Q: A lone phenylalanine is the only aromatic residue in a mostly helical site on the DUF148 domain-containing protein from Caenorhabditis. What does a nanobody need to bind there?

The target, possibly one domain of the protein: MDVPFQNPDVLRLAELQVNPILDALNNAFDEFSRVVKARPSLTTAVIVENIREELIGFVNVITMQMNTGNVTGLVNHLLDAQNMTQKIIMVTRKIRFENGCRGFHVTD

The starting nanobody: ELQLVESGGGLVQAGGSLTVSCAASGFTFSIYNMGWSRQAPGKERELVAYISKGGRTLYEDTVKGRFTISRDNAKNTLYLQMNSLKPEDTAMYYCARFSPGDPEDGYWGQGTQVTVSG

A model of the two together, with the target as the first chain:
Amino acid sequence: MDVPFQNPDVLRLAELQVNPILDALNNAFDEFSRVVKARPSLTTAVIVENIREELIGFVNVITMQMNTGNVTGLVNHLLDAQNMTQKIIMVTRKIRFENGCRGFHVTD
Amino acid sequence: ELQLVESGGGLVQAGGSLTVSCAASGFTFSIYNMGWSRQAPGKERELVAYISKGGRTLYEDTVKGRFTISRDNAKNTLYLQMNSLKPEDTAMYYCARFSPGDPEDGYWGQGTQVTVSG
């Protein structure tokens, strides 16, 4: 069942959340990047690049959905961006813990 | 079913060249970041090359300038061109698929042996 104008407030609320959600994601990525730069390796560079590619993808798809008025798609990808933000935060905590207990060893 | 099948390994003289391939099936290849790892006898597995879905590449310092990772999305195939091979490059080479949105989650193939003599 499809009702064309049943959610004008939902579209506007979703659009207002785009910048805060993308800012939170960018901030999580910036912190992750800072933490891994202390002990660079190919493995950590790959993790950074893998996340960067996902970030670019989220920005591109969300921008397209705003421009075309795709409310359902926009809401779903905003939720995905929030989930990605939490995953980045958890990986960053794991790396900090490992730096405190074992540390990165470039030569190991 | 998801599969990564490496091939093209073999015996090669030092200074020689070899290309290993990875045939991917059971998933949409073009949207995944991919890489190559290797494991020499008695050593830990190490990542040697990476290529993003957008085509950006990263290499381990010891292979920069000698190895080239590439992908063919139409053939669902990942490649590693290895030039100026050294005995230290002797290892089992594994194809890797990295999960979108989970930076520590990945899938690995069974490997192909590359042996560099003398």

A: The site mixes aliphatic side chains with polar and charged ones, and the starting nanobody has no reliable predicted placement on the target. Every structure and effect here is computed, with no input from binding measurements. Numbering runs sequentially along each chain, without an antibody scheme, and substitutions are always in the binder.

Q: What does Leu58Trp/Pro103Ile do, with one change in CDR2 and one in CDR3?

A: With the start unplaced, neither original residue has assignable contacts. The variant is predicted to bind more weakly. It also lacks a reliable pose, so the cause is unclear.

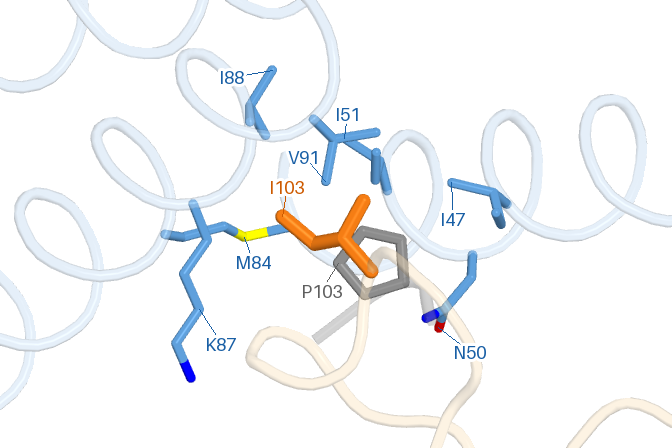
Pro103Ile, with the old side chain gray, the new one orange, and target residues including Ile47, Ile51 and Met84 blue. These views use one predicted model apiece and draw its polar contacts as dashes; the text follows the consensus of the predictions, so the two can differ.

Q: And Leu58Phe/Phe98Gln/Gly101Asp, which makes CDR3 more polar?

A: It is disfavored by the calculation. The binder remains unplaced, and no single substitution can be blamed.

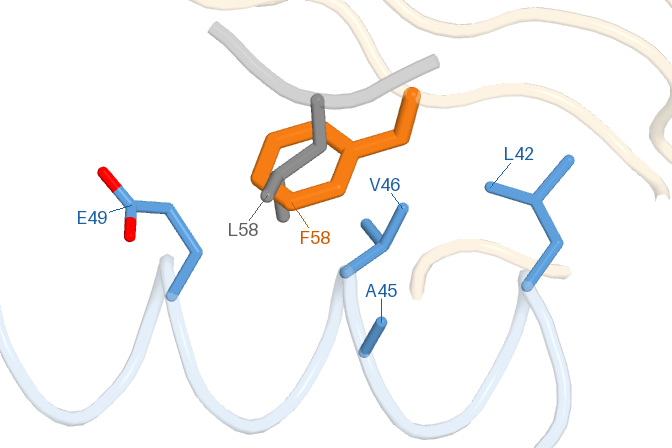
Leu58Phe beside target Leu42, Ala45, Val46 and Glu49.

Q: How about Tyr50Thr/Ser52Lys/Gly101Leu?

A: Removing a ring, adding a charge and enlarging a glycine are together predicted to weaken binding. No dependable pose emerges to explain why.

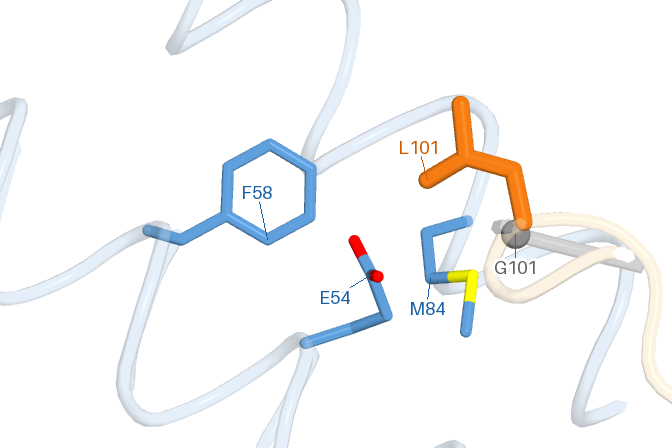
Gly101Leu with target Glu54, Phe58 and Met84.

Q: What comes of Tyr59Val/Ser99Lys/Gly101His?

A: Predicted binding is essentially unchanged, and the placement is still uncertain. The start remains the incumbent, the design on which each new variant is built.

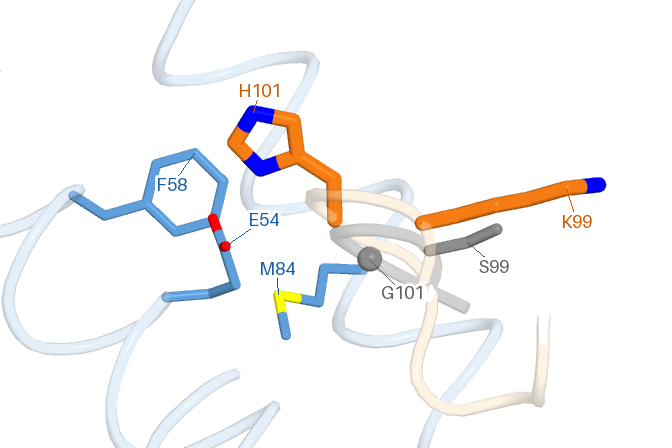
Gly101His and Ser99Lys with target Glu54, Phe58 and Met84.

Q: What about two amides in CDR2, Tyr50Gln/Arg56Asn?

A: The pair is predicted to be damaging. It gives up a ring and a positive charge, but without a credible pose neither loss can be tied to a contact.

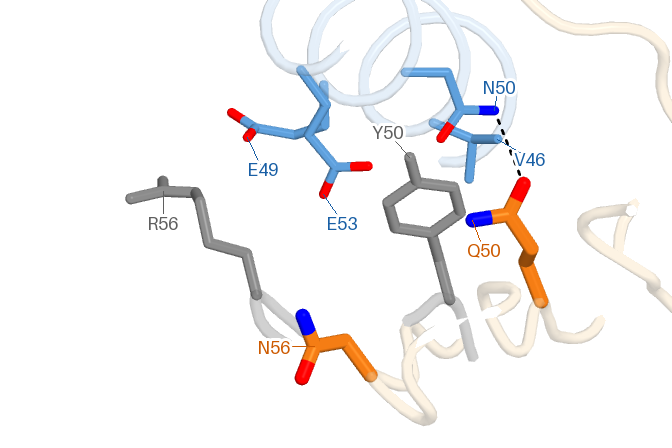
Tyr50Gln and Arg56Asn near target Val46, Glu49, Asn50 and Glu53.

Q: And Ser52His/Phe98Met/Gly101Asn?

A: These are predicted to be tolerated, with no clear gain. The binder still has no settled position, and the start is kept.

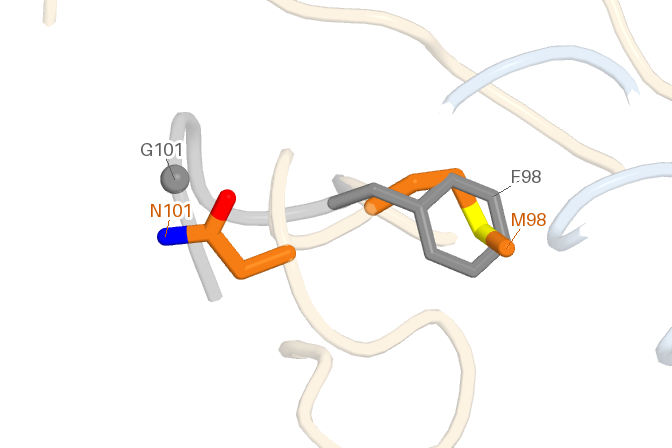
Gly101Asn and Phe98Met, with the old binder laid onto the new pose and no target residue near enough to draw.

Q: What happens with Glu104Phe alone, in CDR3?

A: The glutamate has no assignable partner. Its replacement is predicted to strengthen binding, and this variant becomes the incumbent. The binder now takes a defined pose, with Phe104 against the site's phenylalanine, target Phe32, and against target Ile47, Ile51, Lys87, Ile88 and Val91. This largely hydrophobic patch probably suits a nonpolar ring better than a carboxylate, which is costly to strip of water.

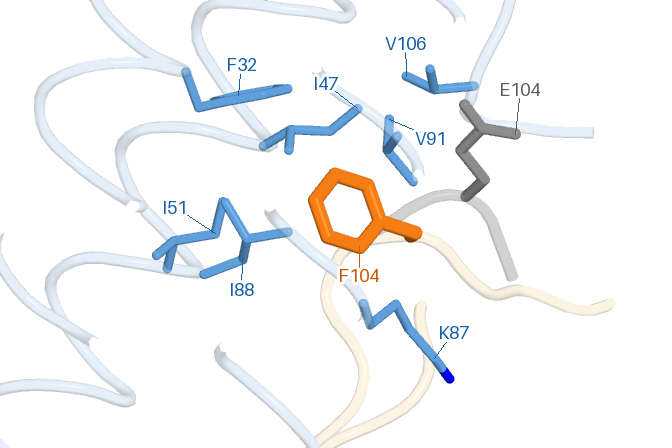
Glu104Phe among target residues including Phe32, Ile47, Ile51, Ile88 and Val91.

Q: On that background, what does Tyr50Phe/Arg56Ile/Gly101Asn do?

A: In the incumbent, binder Tyr50 rests against target Val46, Arg56 forms a salt bridge with target Glu49, and Gly101 makes a backbone hydrogen bond to target Glu54. The variant is predicted to bind far more weakly, and its pose becomes uncertain. Losing the salt bridge or the glycine's flexibility could contribute, as could losing the tyrosine hydroxyl.

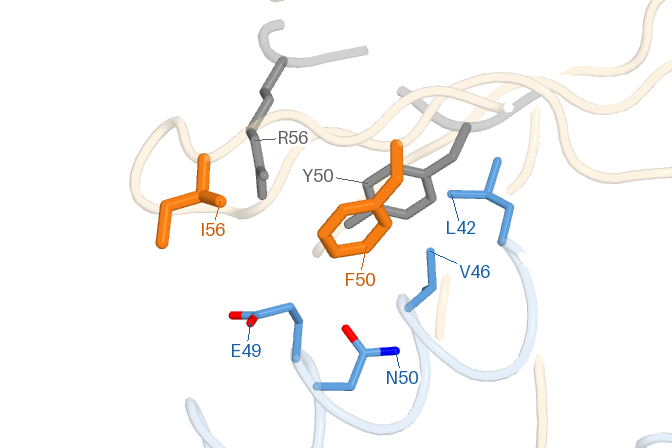
Tyr50Phe and Arg56Ile near target Leu42, Val46, Glu49 and Asn50.

Q: Tyr50Phe/Phe104Tyr removes one hydroxyl and adds another. How does it fare?

A: Binder Tyr50 contacts target Val46, while Phe104 occupies the hydrophobic patch. The calculation strongly disfavors the pair, and no reliable placement survives. A hydroxyl at 104 may be hard to bury, but Tyr50Phe also occurs in the previous variant and could be responsible.

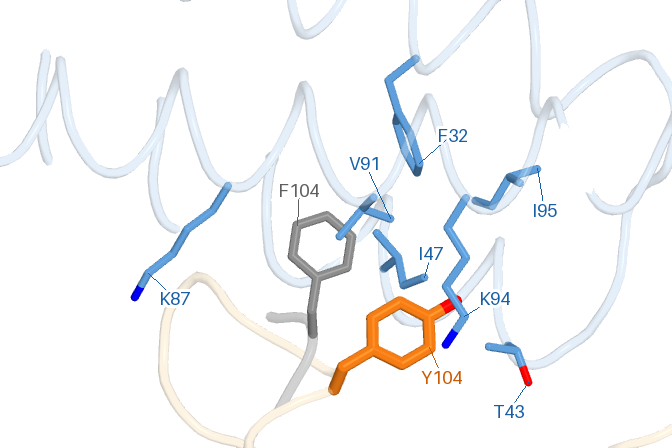
Phe104Tyr with target residues including Phe32, Ile47, Lys87 and Val91.

Q: What about Tyr50Arg/Leu58Trp/Pro100Leu?

A: Binder Tyr50 and Leu58 lie against target Val46 and Leu42 respectively, and Pro100 grazes target Glu54. The changes are predicted to destabilize the complex greatly, leaving no defined pose. A charge and a bulky ring may fit that nonpolar surface poorly, and replacing proline may loosen CDR3.

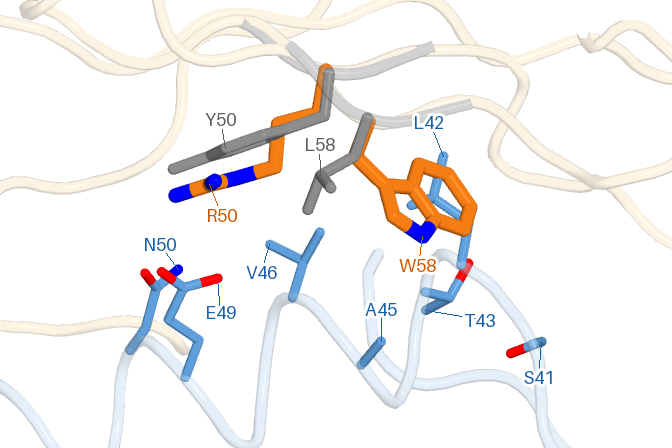
Tyr50Arg and Leu58Trp, laid onto the earlier design's pose, near target residues including Leu42, Val46 and Glu49.

Q: And Leu58Tyr/Asp102Asn?

A: Binder Leu58 sits against target Leu42, and Asp102 forms a salt bridge with target Lys87. Much weaker binding is predicted, again without a dependable pose. Disturbing both contacts at once may be more than this particular incumbent can absorb.

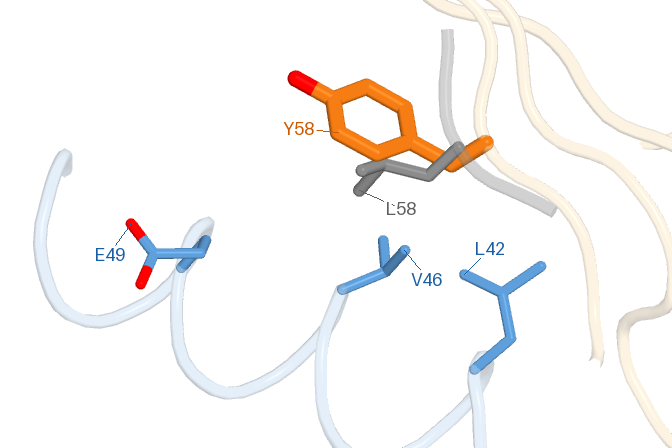
Leu58Tyr beside target Leu42, Val46 and Glu49.

Q: What does Ser52Ile/Phe98Gln/Asp102Asn give?

A: Binder Ser52 has no persistent partner, Phe98 leans on target Val46, and Asp102 pairs with target Lys87. This variant is predicted to bind more tightly, and all three substitutions join the incumbent. Gln98 hydrogen-bonds to target Glu53, Asn102 holds target Lys87 through a hydrogen bond, and Ile52 makes no lasting contact. Binder Pro103 also gains a backbone hydrogen bond to target Asn50. The amides plausibly suit the polar rim of the hydrophobic patch, though no substitution is isolated. Asp102Asn is evidently acceptable in this company.

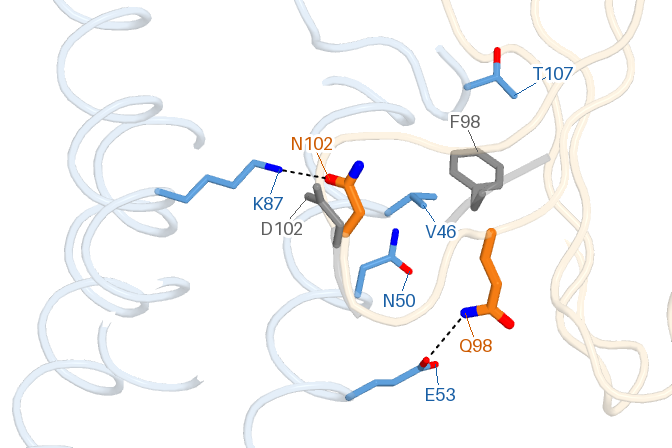
Phe98Gln and Asp102Asn with target residues including Val46, Asn50, Glu53 and Lys87.

Q: How does Ala96Asn/Asp105Tyr compare?

A: Binder Ala96 has no regular contact, and Asp105 brushes the target's terminal Val106, Thr107 and Asp108. The pair is predicted to weaken binding. Neither new residue engages the target steadily, and Pro103 loses its hydrogen bond to target Asn50, which suggests a shift in CDR3.

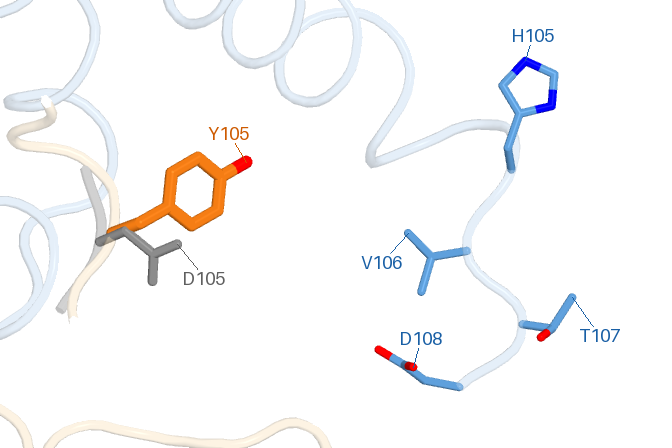
Asp105Tyr near target His105, Val106, Thr107 and Asp108.

Q: What about Leu58Tyr/Ser99Asn?

A: Binder Leu58 rests on target Leu42, and Ser99 only skims target Glu54. The combination is predicted to be advantageous and becomes the incumbent. Tyr58 just reaches target Leu42 and Asn99 has no steady partner, so the contacts do not explain the gain. Leu58Tyr also belongs to a strongly disfavored pair, a warning against judging one substitution by a combined result.

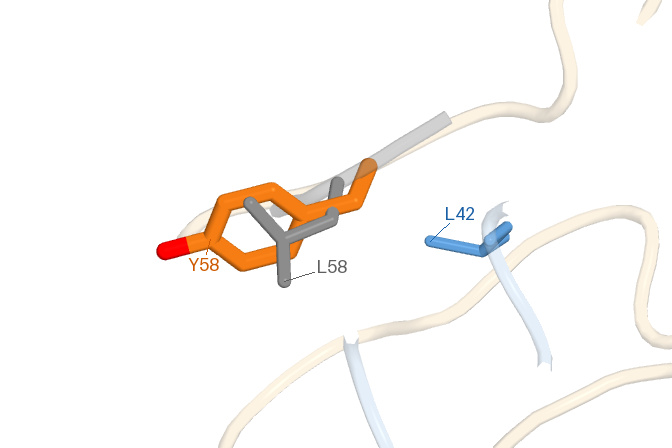
Leu58Tyr beside target Leu42.

Q: And Lys53Ser by itself, in CDR2?

A: Binder Lys53 has no lasting contact with the target. Even so, the substitution is disfavored by the calculation. Ser53 finds no partner either, while Pro103 loses its hydrogen bond to target Asn50 and its packing against target Glu54. The lysine may act indirectly, through loop shape or long-range attraction to the target's acidic residues.

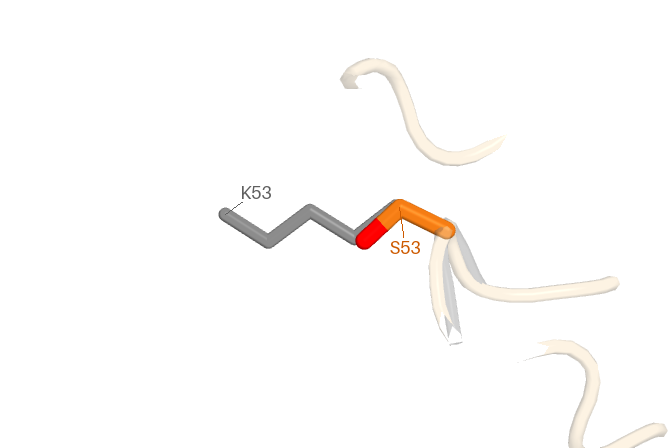
Lys53Ser, with no target residue close enough to draw.

Q: What does Tyr59Trp/Asp105Gly/Gly106Tyr do?

A: Binder Tyr59 lightly touches target Leu42, and in this incumbent Asp105 and Gly106 have no consistent partners. The variant is predicted to bind more weakly. Trp59 keeps the light touch, and Tyr106 grazes target Val46 and Asn50. Binder Gln98 gains packing against target Asn50, but Pro103 loses its packing against target Glu54. Moving the glycine may reshape CDR3 at a cost these contacts do not repay.

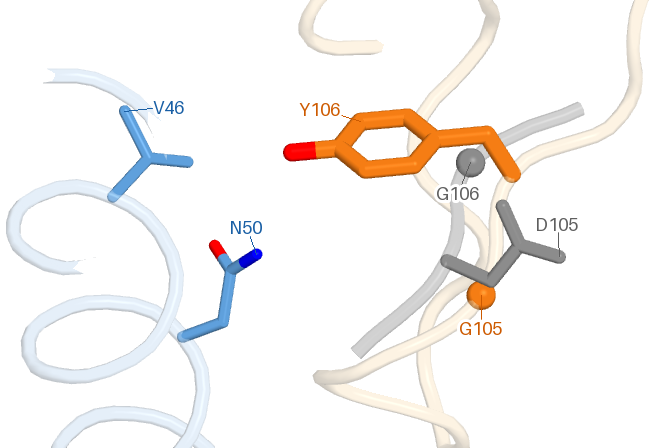
Gly106Tyr and Asp105Gly with target Val46 and Asn50.

Q: And Gln98Arg/Pro103Phe?

A: Binder Gln98 hydrogen-bonds to target Glu53. Pro103 nestles against target Asn50, Ile51, Glu54 and Met84, with a backbone hydrogen bond to that asparagine. Replacing both is predicted to be severely damaging, and the binder can no longer be placed reliably. Phenylalanine may be too large for the proline's niche and lacks its backbone restraint, though the arginine may share the blame.

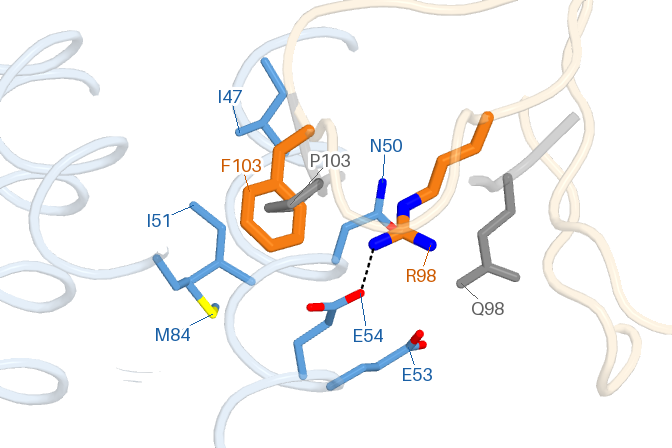
Pro103Phe and Gln98Arg among target residues including Asn50, Ile51, Glu53, Glu54 and Met84.

Q: Which design comes out best overall?

A: The one carrying Ser52Ile/Leu58Tyr/Phe98Gln/Ser99Asn/Asp102Asn/Glu104Phe. It is predicted to bind far more tightly than the start, with moderate confidence in the modelled interface.

Its sequence: ELQLVESGGGLVQAGGSLTVSCAASGFTFSIYNMGWSRQAPGKERELVAYIIKGGRTYYEDTVKGRFTISRDNAKNTLYLQMNSLKPEDTAMYYCARQNPGNPFDGYWGQGTQVTVSG

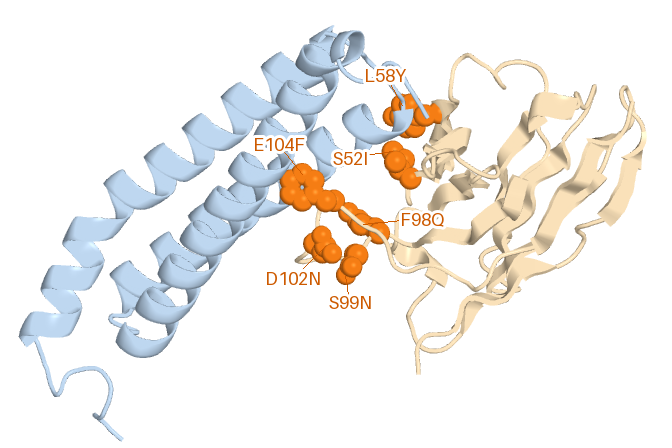
The whole final complex, with the target pale blue, the binder pale orange and side chains that differ from the start as orange spheres.

Q: So what does this target want from a binder?

A: The predictions favor an interface led by CDR3, with a nonpolar ring at binder position 104 on the patch around target Phe32. Glu104Phe is the only gain traced to a single substitution. Beside it, they favor a compact proline at 103, a glycine at 101 whose backbone bonds to target Glu54, and amides at 98 and 102 that reach target Glu53 and Lys87.

A second contact area rests on binder Tyr50 against target Val46, supported by two framework residues that no variant alters. Leu47 covers target Leu42, Thr43 and Val46, and Glu60 hydrogen-bonds to the backbone of target Leu42. Binder Glu44 lies near target Glu98, a possible repulsion that remains untested.

The predictions argue against a carboxylate at binder position 104 and against trading Lys53 for serine, despite its lack of a direct partner. Every variant replacing Tyr50 or Pro103 is also disfavored, although always alongside other changes. So are those that cost Pro103 its contacts from a distance, which suggests that the shape of CDR3 needs protecting along with its side chains.